A protein surface that mixes tryptophans with arginines poses a double problem for a binding partner. The broad indole rings offer nonpolar surface to cover, while the charged guanidinium groups need water or polar partners, and a single fold has to accommodate both. The site examined here, on a DUF6950 domain-containing protein from Gammaproteobacteria, was such a surface, and its partner was a helical minibinder of 94 residues. Every structure and binding effect described here was predicted by computation, and none was measured.

Target sequence: MKQPNWTLKLPETIRAAMSRPFSWGEFDCCIFASKCIYAQCGFSPIKPYLNHYKTKSEAFNLIKSKFGSLEKAVSHYFKSIEIERVQRGDLVLFKGEDGDSLAVVWAGHYWGVTPQGVKPVQITPIKAWRVE

Starting binder sequence: NKYKELVEIAKNIRKRIVKIMKKYVPEEKVEKIPEIEGEKVTEKDVNKIINEVNKIILDLYKKDLEKAFELEKKLAKELGNDPEKLIKKIEKLQ

Co-folded model of the target and the binder:
């Protein structure tokens, strides 16, 4: 369940990420999503996999071997919800330039990793999950 | 009686939001935040407030990123997860 002060910890996590440019294995959509989950729930899904990949191919192969897909990886930890029912802190899946990617809902927008850091992104979500 | 309690909680949350928002954005934008009226409050009523606040904050993110984060920090400190608790209480009554 969500930890105390998650409504303060999550925006602080997003703010810190705005200066973090995209880099496979150092700061990517899964790492950002995991930091946002940590801010809200106190656990980090990416922790066992840190330093185990450095490239796009390695990241997707790792996801495929452990979960089958990014969608299945997120569904392992959280229940899916209707996209229309997203609340602040929830996760969404979308098709990015490099394949499946994640964004975090905050302040009525989707926040995702870009080469210039985490920003509000214009995406069409495919699936959503309640982070709690 | 339970319905009246939820209405009062919702009114209190709106009042606390408005008080903080007035310090960061023009009063004309704050006036667009819906009031809670009637004998019952629904998830839709609460979501209308949240959606208008999000619209204002998103506009502020585009104009003044630091002020937008400061506003959200103030709202978070004031409200905690009270909006989510209210929504859960409303869901339990339905």
């Amino acid at each position: 369940m969500k930890q105390p002060n998650w409504t303060l910890k999550l925006p602080e996590t997003i703010r810190a990420a705005m200066s973090r440019p995209f880099s496979w294995g150092e700061f990517d959509c899964c790492i950002f999503a995991s930091k946002c989950i940590y801010a809200q729930c106190g656990f980090s899904p990416i922790k066992p996999y840190l330093n185990h990949y450095k490239t796009k191919s390695e990241a997707f192969n790792l996801i495929k071997s452990k979960f089958g897909s990014l969608e299945k990886a997120v569904s392992h930890y959280f229940k899916s919800i209707e996209i229309e029912r997203v609340q602040r802190g929830d996760l969404v899946l979308f098709k990015g330039e490099d394949g499946d990617s994640l964004a975090v809902v905050w302040a009525g927008h989707y926040w995702g990793v870009t080469p210039q850091g985490v920003k509000p992104v214009q995406i069409t979500p495919i699936k959503a999950w309640r982070v709690e | 009686n339970k319905y009246k309690e939820l209405v009062e909680i919702a009114k209190n949350i709106r009042k606390r939001i408005v008080k903080i928002m007035k310090k960061y954005v023009p009063e004309e934008k704050v006036e667009k935040i819906p009031e809670i009226e009637g004998e019952k409050v629904t998830e839709k009523d609460v979501n209308k407030i949240i959606n208008e606040v999000n619209k204002i904050i998103l506009d502020l993110y585009k104009k003044d990123l630091e002020k937008a984060f400061e506003l959200e920090k103030k709202l978070a400190k004031e409200l905690g997860n009270d909006p989510e608790k209210l929504i859960k209480k409303i869901e339990k009554l339905q």

The site comprised a helical stretch of the target from W6 to M18, a patch of strand and loop from W106 to W111, and a loop carrying R85, Q87 and R88. The binder met it with its third, fourth and fifth helices. Each variant was built on the best design so far and compared with it. That design is called the reference, and initially it was the starting sequence.

The first variant combined L58N, E66K and K73E, and predicted binding was reduced. In the reference, binder L58 had rested on target H109, E66 had formed a salt bridge with target R15, and K73 had lain against target L8. The variant could not be placed reliably, so its own contacts were unknown. A lysine facing R15 would plausibly turn attraction into repulsion, but the three replacements could not be judged separately.

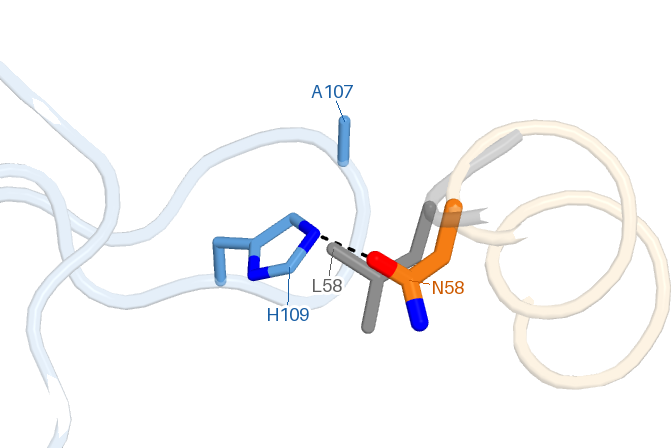
L58N near target A107 and H109, with the old side chain in gray, the new one in orange and the target's residues in blue. Dashes in these pictures mark polar contacts in a single prediction; the text goes by what most predictions agree on, which may be fewer bonds.

E43K, F69Y and E84M, made together, were disfavored by the calculation, again without a dependable model of the complex. Binder E43 had paired with target R85, and F69 had covered target P11, R15 and M18. Binder E84 had leaned on target W6 while pairing with target R88. The variant thus removed acidic partners of arginines and added a hydroxyl to a ring in largely nonpolar surroundings, and any of these changes might have been responsible.

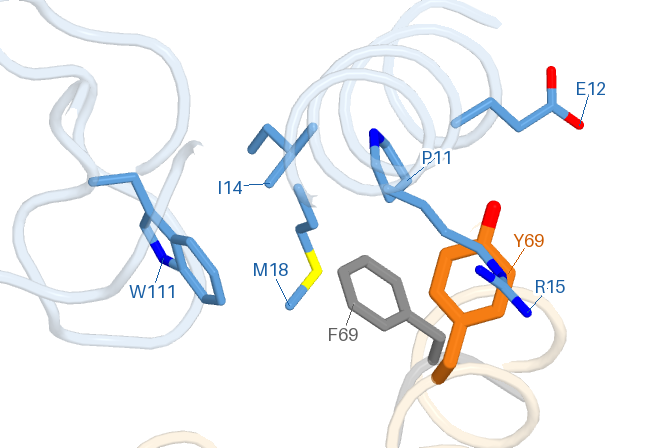
F69Y overlaid on the earlier design's pose, among target P11, E12, I14, R15, M18 and W111.

The single replacement E72R was expected to hurt. The glutamate, on the binder's fourth helix, had lain against target W106 and formed a hydrogen bond with it. No trustworthy arrangement emerged for the arginine, although a longer side chain of opposite charge may simply have been hard to fit beside the indole.

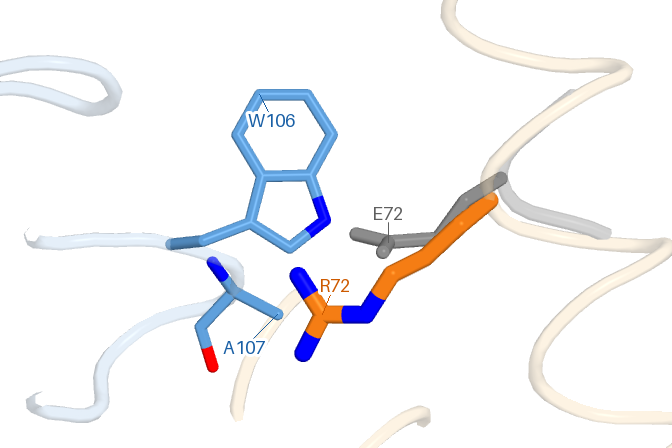
E72R beside target W106 and A107, with the variant superimposed on the earlier pose.

With E84V, predicted affinity fell, and the binder's position became uncertain. A short, branched valine on the fifth helix could not reproduce the glutamate's salt bridge with target R88 and would have less reach toward target W6. Either loss could have mattered in this reference.

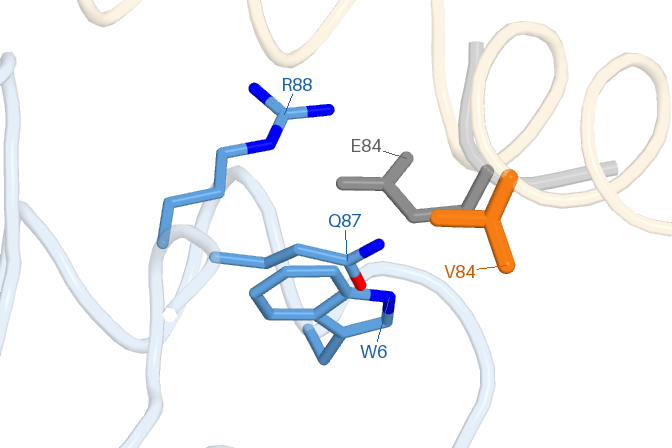
E84V overlaid on the earlier pose, near target W6, Q87 and R88.

N81Y was expected to reduce affinity. The asparagine, at the start of the binder's fifth helix, had only grazed target W6. An aromatic ring next to a tryptophan can offer stacking, but this variant yielded no convincing complex, and the sparse original contact did not explain the result.

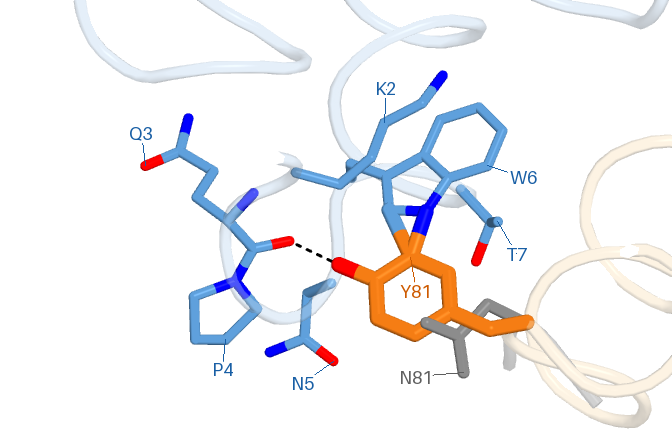
N81Y and the target segment from K2 to T7, including W6.

E72D left predicted binding essentially unchanged. Shortening the binder's acid by one methylene removed its hydrogen bond and close contact with target W106, leaving only a light touch on that residue and target P11. The glutamate's interactions therefore seemed to bring little net benefit, and the reference was kept.

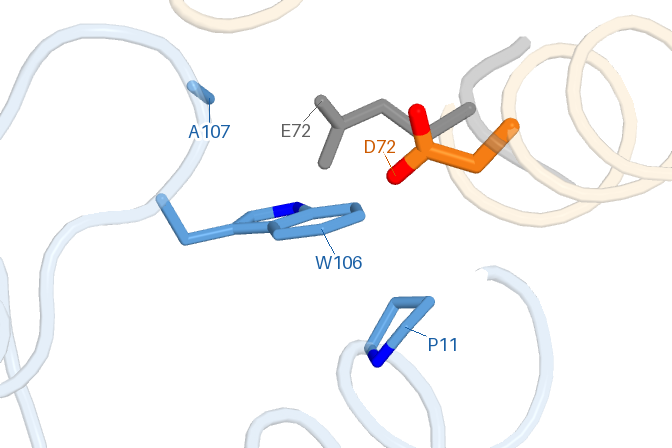
E72D with target P11, W106 and A107.

The calculation was also indifferent to G80S, which was not adopted. This position, in the loop between the binder's fourth and fifth helices, formed a hydrogen bond to target R88 through its main chain, and serine preserved it. Elsewhere, binder Y61 lost contact with target W111 at no evident overall cost.

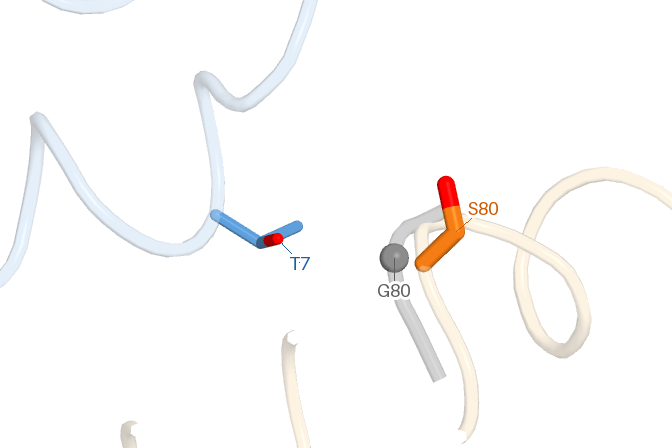
G80S next to target T7.

I57Q was expected to enhance affinity greatly. Both the isoleucine and the glutamine, on the binder's third helix, merely brushed target A107, and the one contact gained was a distant one, between binder N81 and target W6. These contacts did not account for so large an effect. A polar side chain may have suited the edge of the interface better, or altered how the helices settled. The variant became the reference.

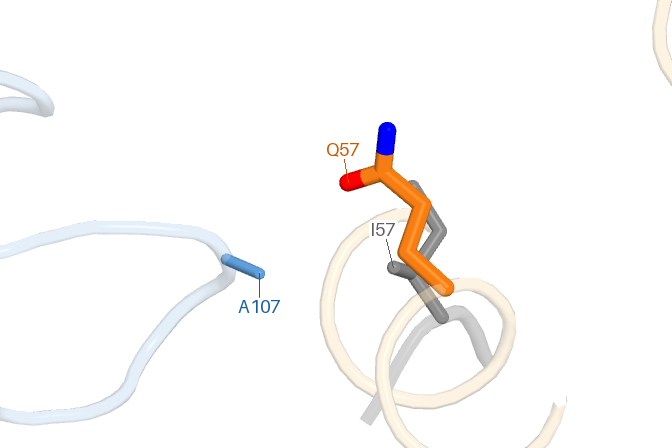
I57Q beside target A107.

Predicted binding improved when Y3E, L58R and E66D were added together. Binder position 3, on the first helix, had no lasting contact with the target in either form, and D66 maintained the salt bridge with target R15. Where L58 had rested only on target H109, R58 lay along target G108 and H109 and formed a hydrogen bond to the G108 backbone. Binder N54 meanwhile drew away from target A107. Arginine can cover surface with its stem and donate hydrogen bonds from its tip, which made it a plausible contributor, though its share was not isolated. All three replacements were carried forward.

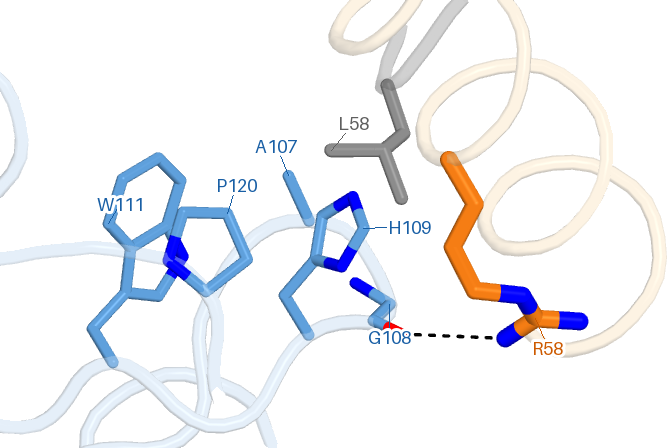
L58R among target A107, G108, H109, W111 and P120.

N81Y, repeated on this new reference, was disfavored by the calculation. This time the complex could be modelled, and the tyrosine lay against target W6 as the asparagine now did. Binder E72 gained contact with target A107, while binder F69 lost contact with target P11. The larger ring apparently found no additional partner and may have shifted the neighboring helix.

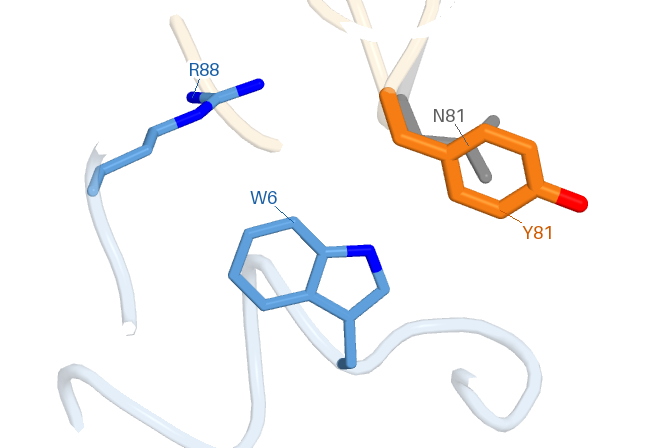
N81Y with target W6 and R88.

Predicted affinity fell with K88E. The lysine, on the binder's fifth helix, had formed a salt bridge with target E132, whereas the glutamate had no persistent partner. Binder E72 again approached target A107, but the lost ion pair was the simplest explanation for the decline.

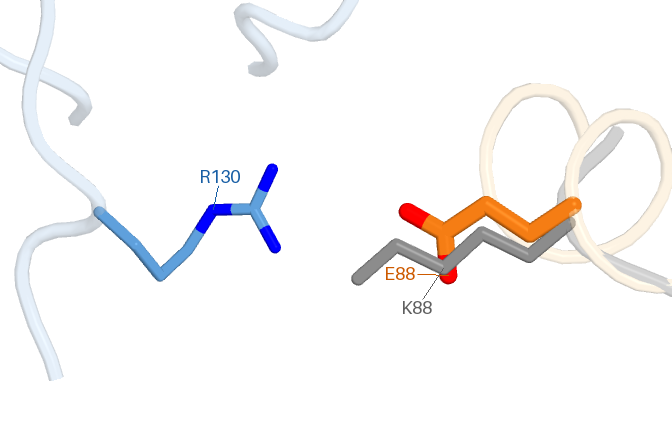
K88E near target R130, with the old binder superimposed on the new pose.

E72G was expected to help, and by a wide margin. The binder's glutamate had pressed against target W106, whereas glycine made only slight contact with W106 and target A107. The gains lay elsewhere: binder F69 reached target I14 and W111, and binder Y61 exchanged target A107 for P120. Contacts between binder A76 and target L8, and between binder N81 and target W6, were given up.

Removing the side chain appeared to let the binder's aromatic residues seat more fully. That reading fitted the whole series at position 72, in which the long arginine was disfavored, aspartate was neutral and glycine was favored. Glycine usually costs a helix some stability, but here the room it made seemed to be worth more. This variant became the reference.

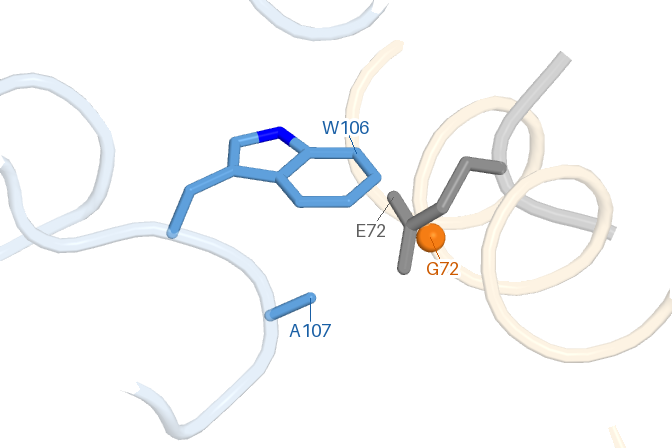
E72G facing target W106 and A107.

A variant carrying K77E, I87L and E91R suffered a steep fall in predicted affinity. Binder position 77 went from skimming target T7 to resting on target L8, and binder position 87 traded a faint contact with target R85 for one with target Q87. More strikingly, binder E91 had formed a salt bridge with target R85, and R91 placed a positive charge near both R85 and target R130. Binder N81 also lost its contact with target Q87 and its hydrogen bond to the target R88 backbone, although binder E84 regained a salt bridge with R88. Repulsion was a likely cause, but this variant alone could not establish it.

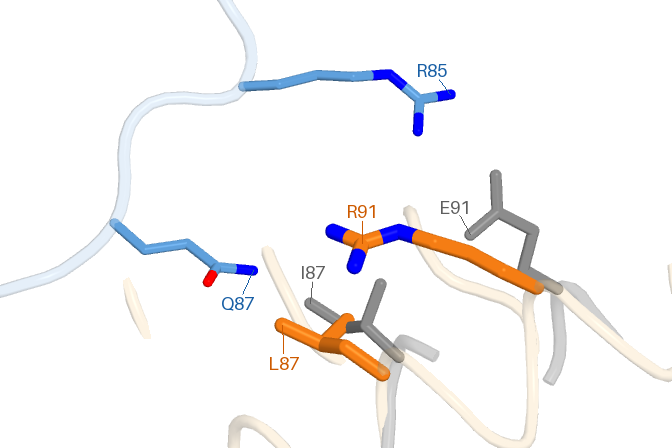
E91R and I87L near target R85 and Q87, with the old binder overlaid on the new pose.

N47R made no appreciable difference to predicted binding and was set aside. The asparagine, on the binder's third helix, had made no regular contact. The arginine formed a hydrogen bond to the backbone of the target's E84, but it also came close to the like charge of target R85, and binder E43 lost its salt bridge with that residue. Gain and loss appeared to cancel.

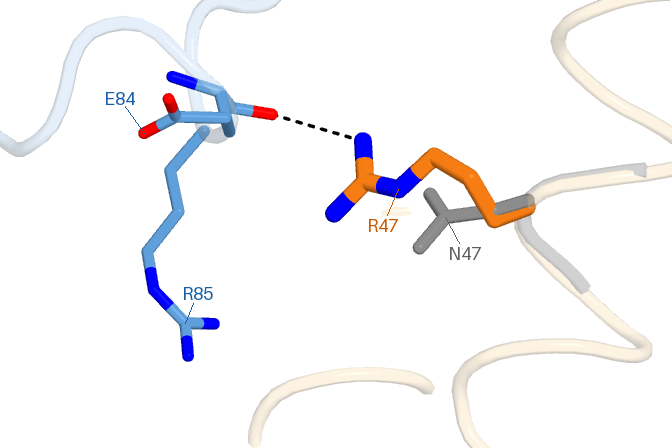
N47R with target E84 and R85.

E91R on its own was expected to reduce affinity sharply. Once more, the salt bridge with target R85 gave way to a positive charge beside target R85 and R130. Binder N81 left target Q87 and the R88 backbone for target W6, and binder E84 also parted from Q87. New hydrogen bonds, from binder N81 to W6 and from binder N54 to the target G108 backbone, did not compensate. This charge reversal was therefore sufficient for a large predicted loss, probably because it pushed the fifth helix out of place on the arginine-bearing loop.

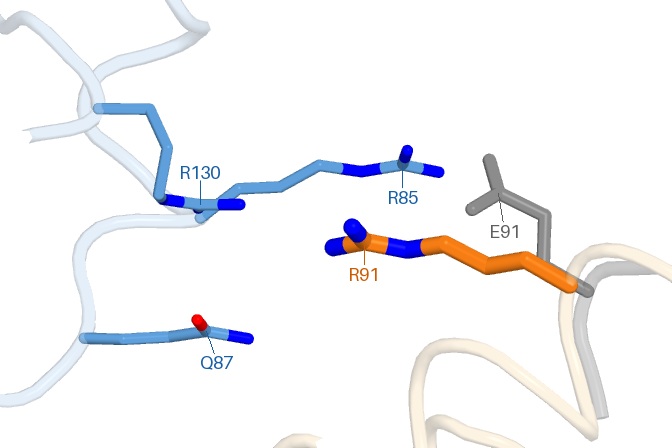
E91R near target R85, Q87 and R130, with the old binder placed on the new pose.

The combination of K15E, N81G and Q94N was expected to hurt. Binder positions 15 and 94 had no sustained contact with the target before or after. Glycine at 81 lost the asparagine's hold on target Q87 and the R88 backbone, retaining only glancing contact with target W6, T7 and R88. Binder E84 picked up W6 and a salt bridge with R88, and binder N54 bonded to the target G108 backbone, but binder Y61 and F69 lost target W111 and M18, respectively. N81G was the most obvious suspect, although indirect effects of the other two could not be excluded.

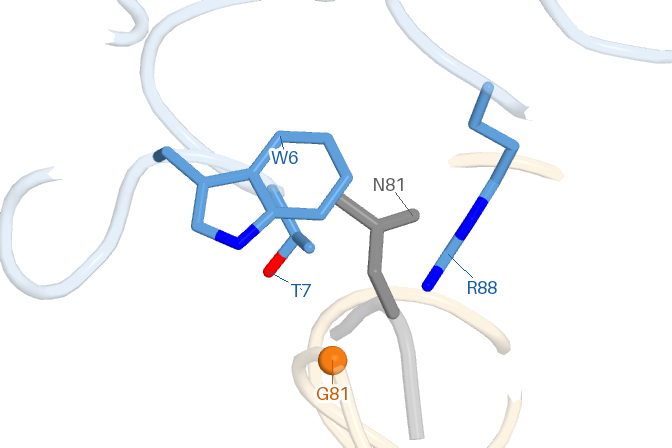
N81G among target W6, T7 and R88, with the old binder overlaid on the new pose.

When N81G and Q94N were joined by E91R, predicted binding was greatly reduced. Binder G81 again lacked the asparagine's contacts, N94 stayed clear of the target, and R91 faced target R85 and R130. Binder N54 and A76 gained hydrogen bonds to target G108 and T7, respectively, and binder E84 settled against target W6. Since E91R alone had caused a large predicted loss, the result said little about its companions.

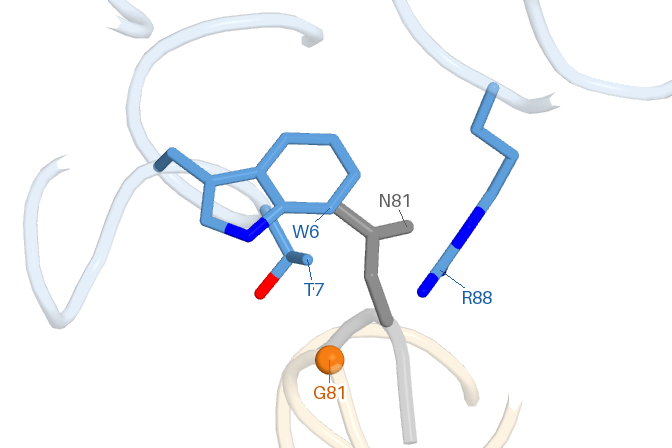
N81G in the variant containing E91R, near target W6, T7 and R88, with the old binder superimposed on the new pose.

R58L, Y61T and L75Q together were strongly disfavored by the calculation. Restoring leucine at binder position 58 kept the contact with target H109 but forfeited the hydrogen bond and contact with target G108. Binder Y61 had spanned target H109, W111 and P120, whereas threonine reached only H109, with which it formed a hydrogen bond. Binder position 75 lost its marginal contact with target R88, and binder N81 let go of target Q87 and R88. Reduced coverage of the strand patch was a reasonable explanation, though no single replacement could be blamed.

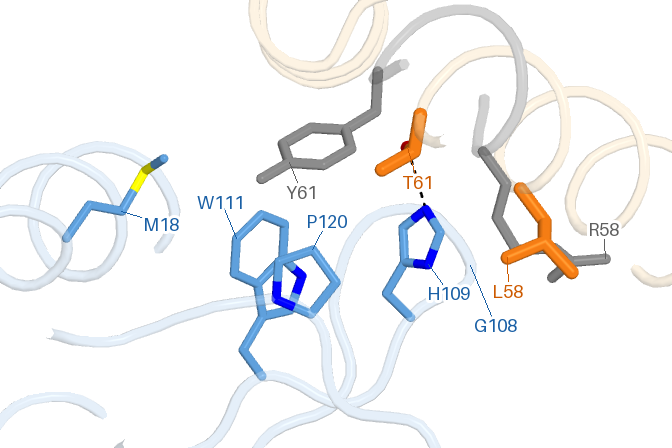
Y61T and R58L with target M18, G108, H109, W111 and P120.

With A76E, predicted affinity dropped steeply. The alanine, on the binder's fourth helix, had simply rested on target T7. The glutamate kept that contact and also lay against target R88 and W106, forming a salt bridge with the former and a hydrogen bond with the latter. Yet binder N81 moved from target Q87 and the R88 backbone to target W6, and binder E84 exchanged Q87 for a salt bridge with R88. The larger side chain may have acted as a wedge, or buried its charge at a cost that its new partners could not repay.

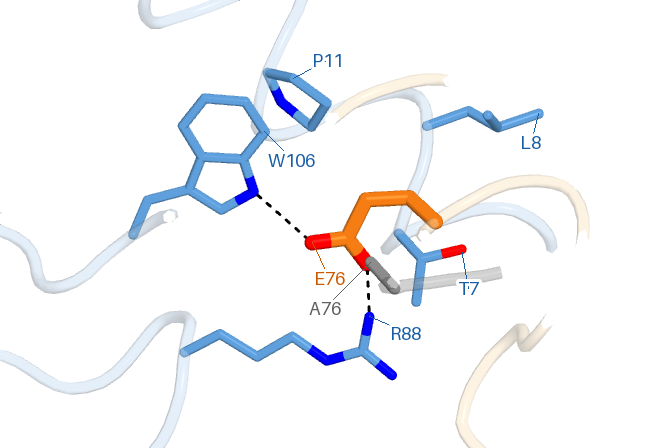
A76E surrounded by target T7, L8, P11, R88 and W106.

The best design overall was the reference established by E72G, which also carried Y3E, I57Q, L58R and E66D. Its predicted binding was far better than that of the starting design, and its interface was modelled with confidence.

Final binder sequence: NKEKELVEIAKNIRKRIVKIMKKYVPEEKVEKIPEIEGEKVTEKDVNKIINEVNKIQRDLYKKDLDKAFELGKKLAKELGNDPEKLIKKIEKLQ

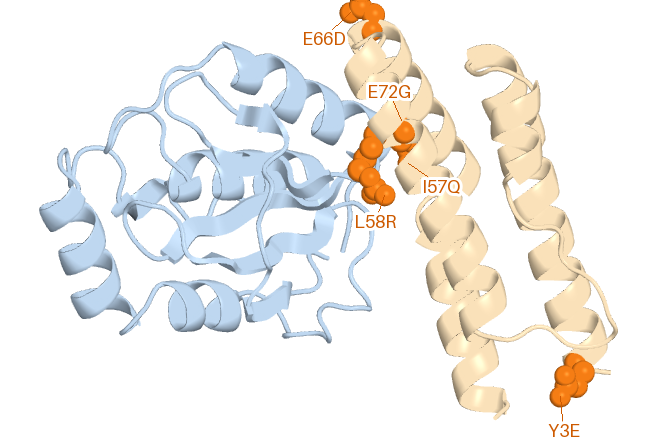
The final complex, with the target in pale blue, the binder in pale orange and the side chains that differ from the start as orange spheres.

The predictions favored a binder with an aromatic center and little bulk beside it. In the best design, binder F69 covered target P11, I14, R15, M18 and W111, with binder L65 alongside, and binder Y61 spanned target H109, W111 and P120, although neither ring was tested alone. Near target W106 and T7, the calculation preferred glycine at binder position 72 and alanine at 76. On the third helix it strongly preferred glutamine to isoleucine at 57, for reasons that remained unclear, and a favored combination included arginine at 58, reaching the target G108 backbone.

Around this center, the predictions favored acids facing the target's arginines. Binder E91 opposite target R85 had the clearest support, with binder E43 sharing that partner and binder D66 pairing with target R15. The calculation also preferred asparagine at binder position 81, which held target Q87 and the R88 backbone, and glutamate over valine at 84. Lysine was preferred to glutamate at binder position 88, despite ending up near target R130. The replacements to avoid were a positive charge at 91, tyrosine at 81 and long charged side chains at 72 or 76, even where the modelled complex offered them new hydrogen bonds or salt bridges.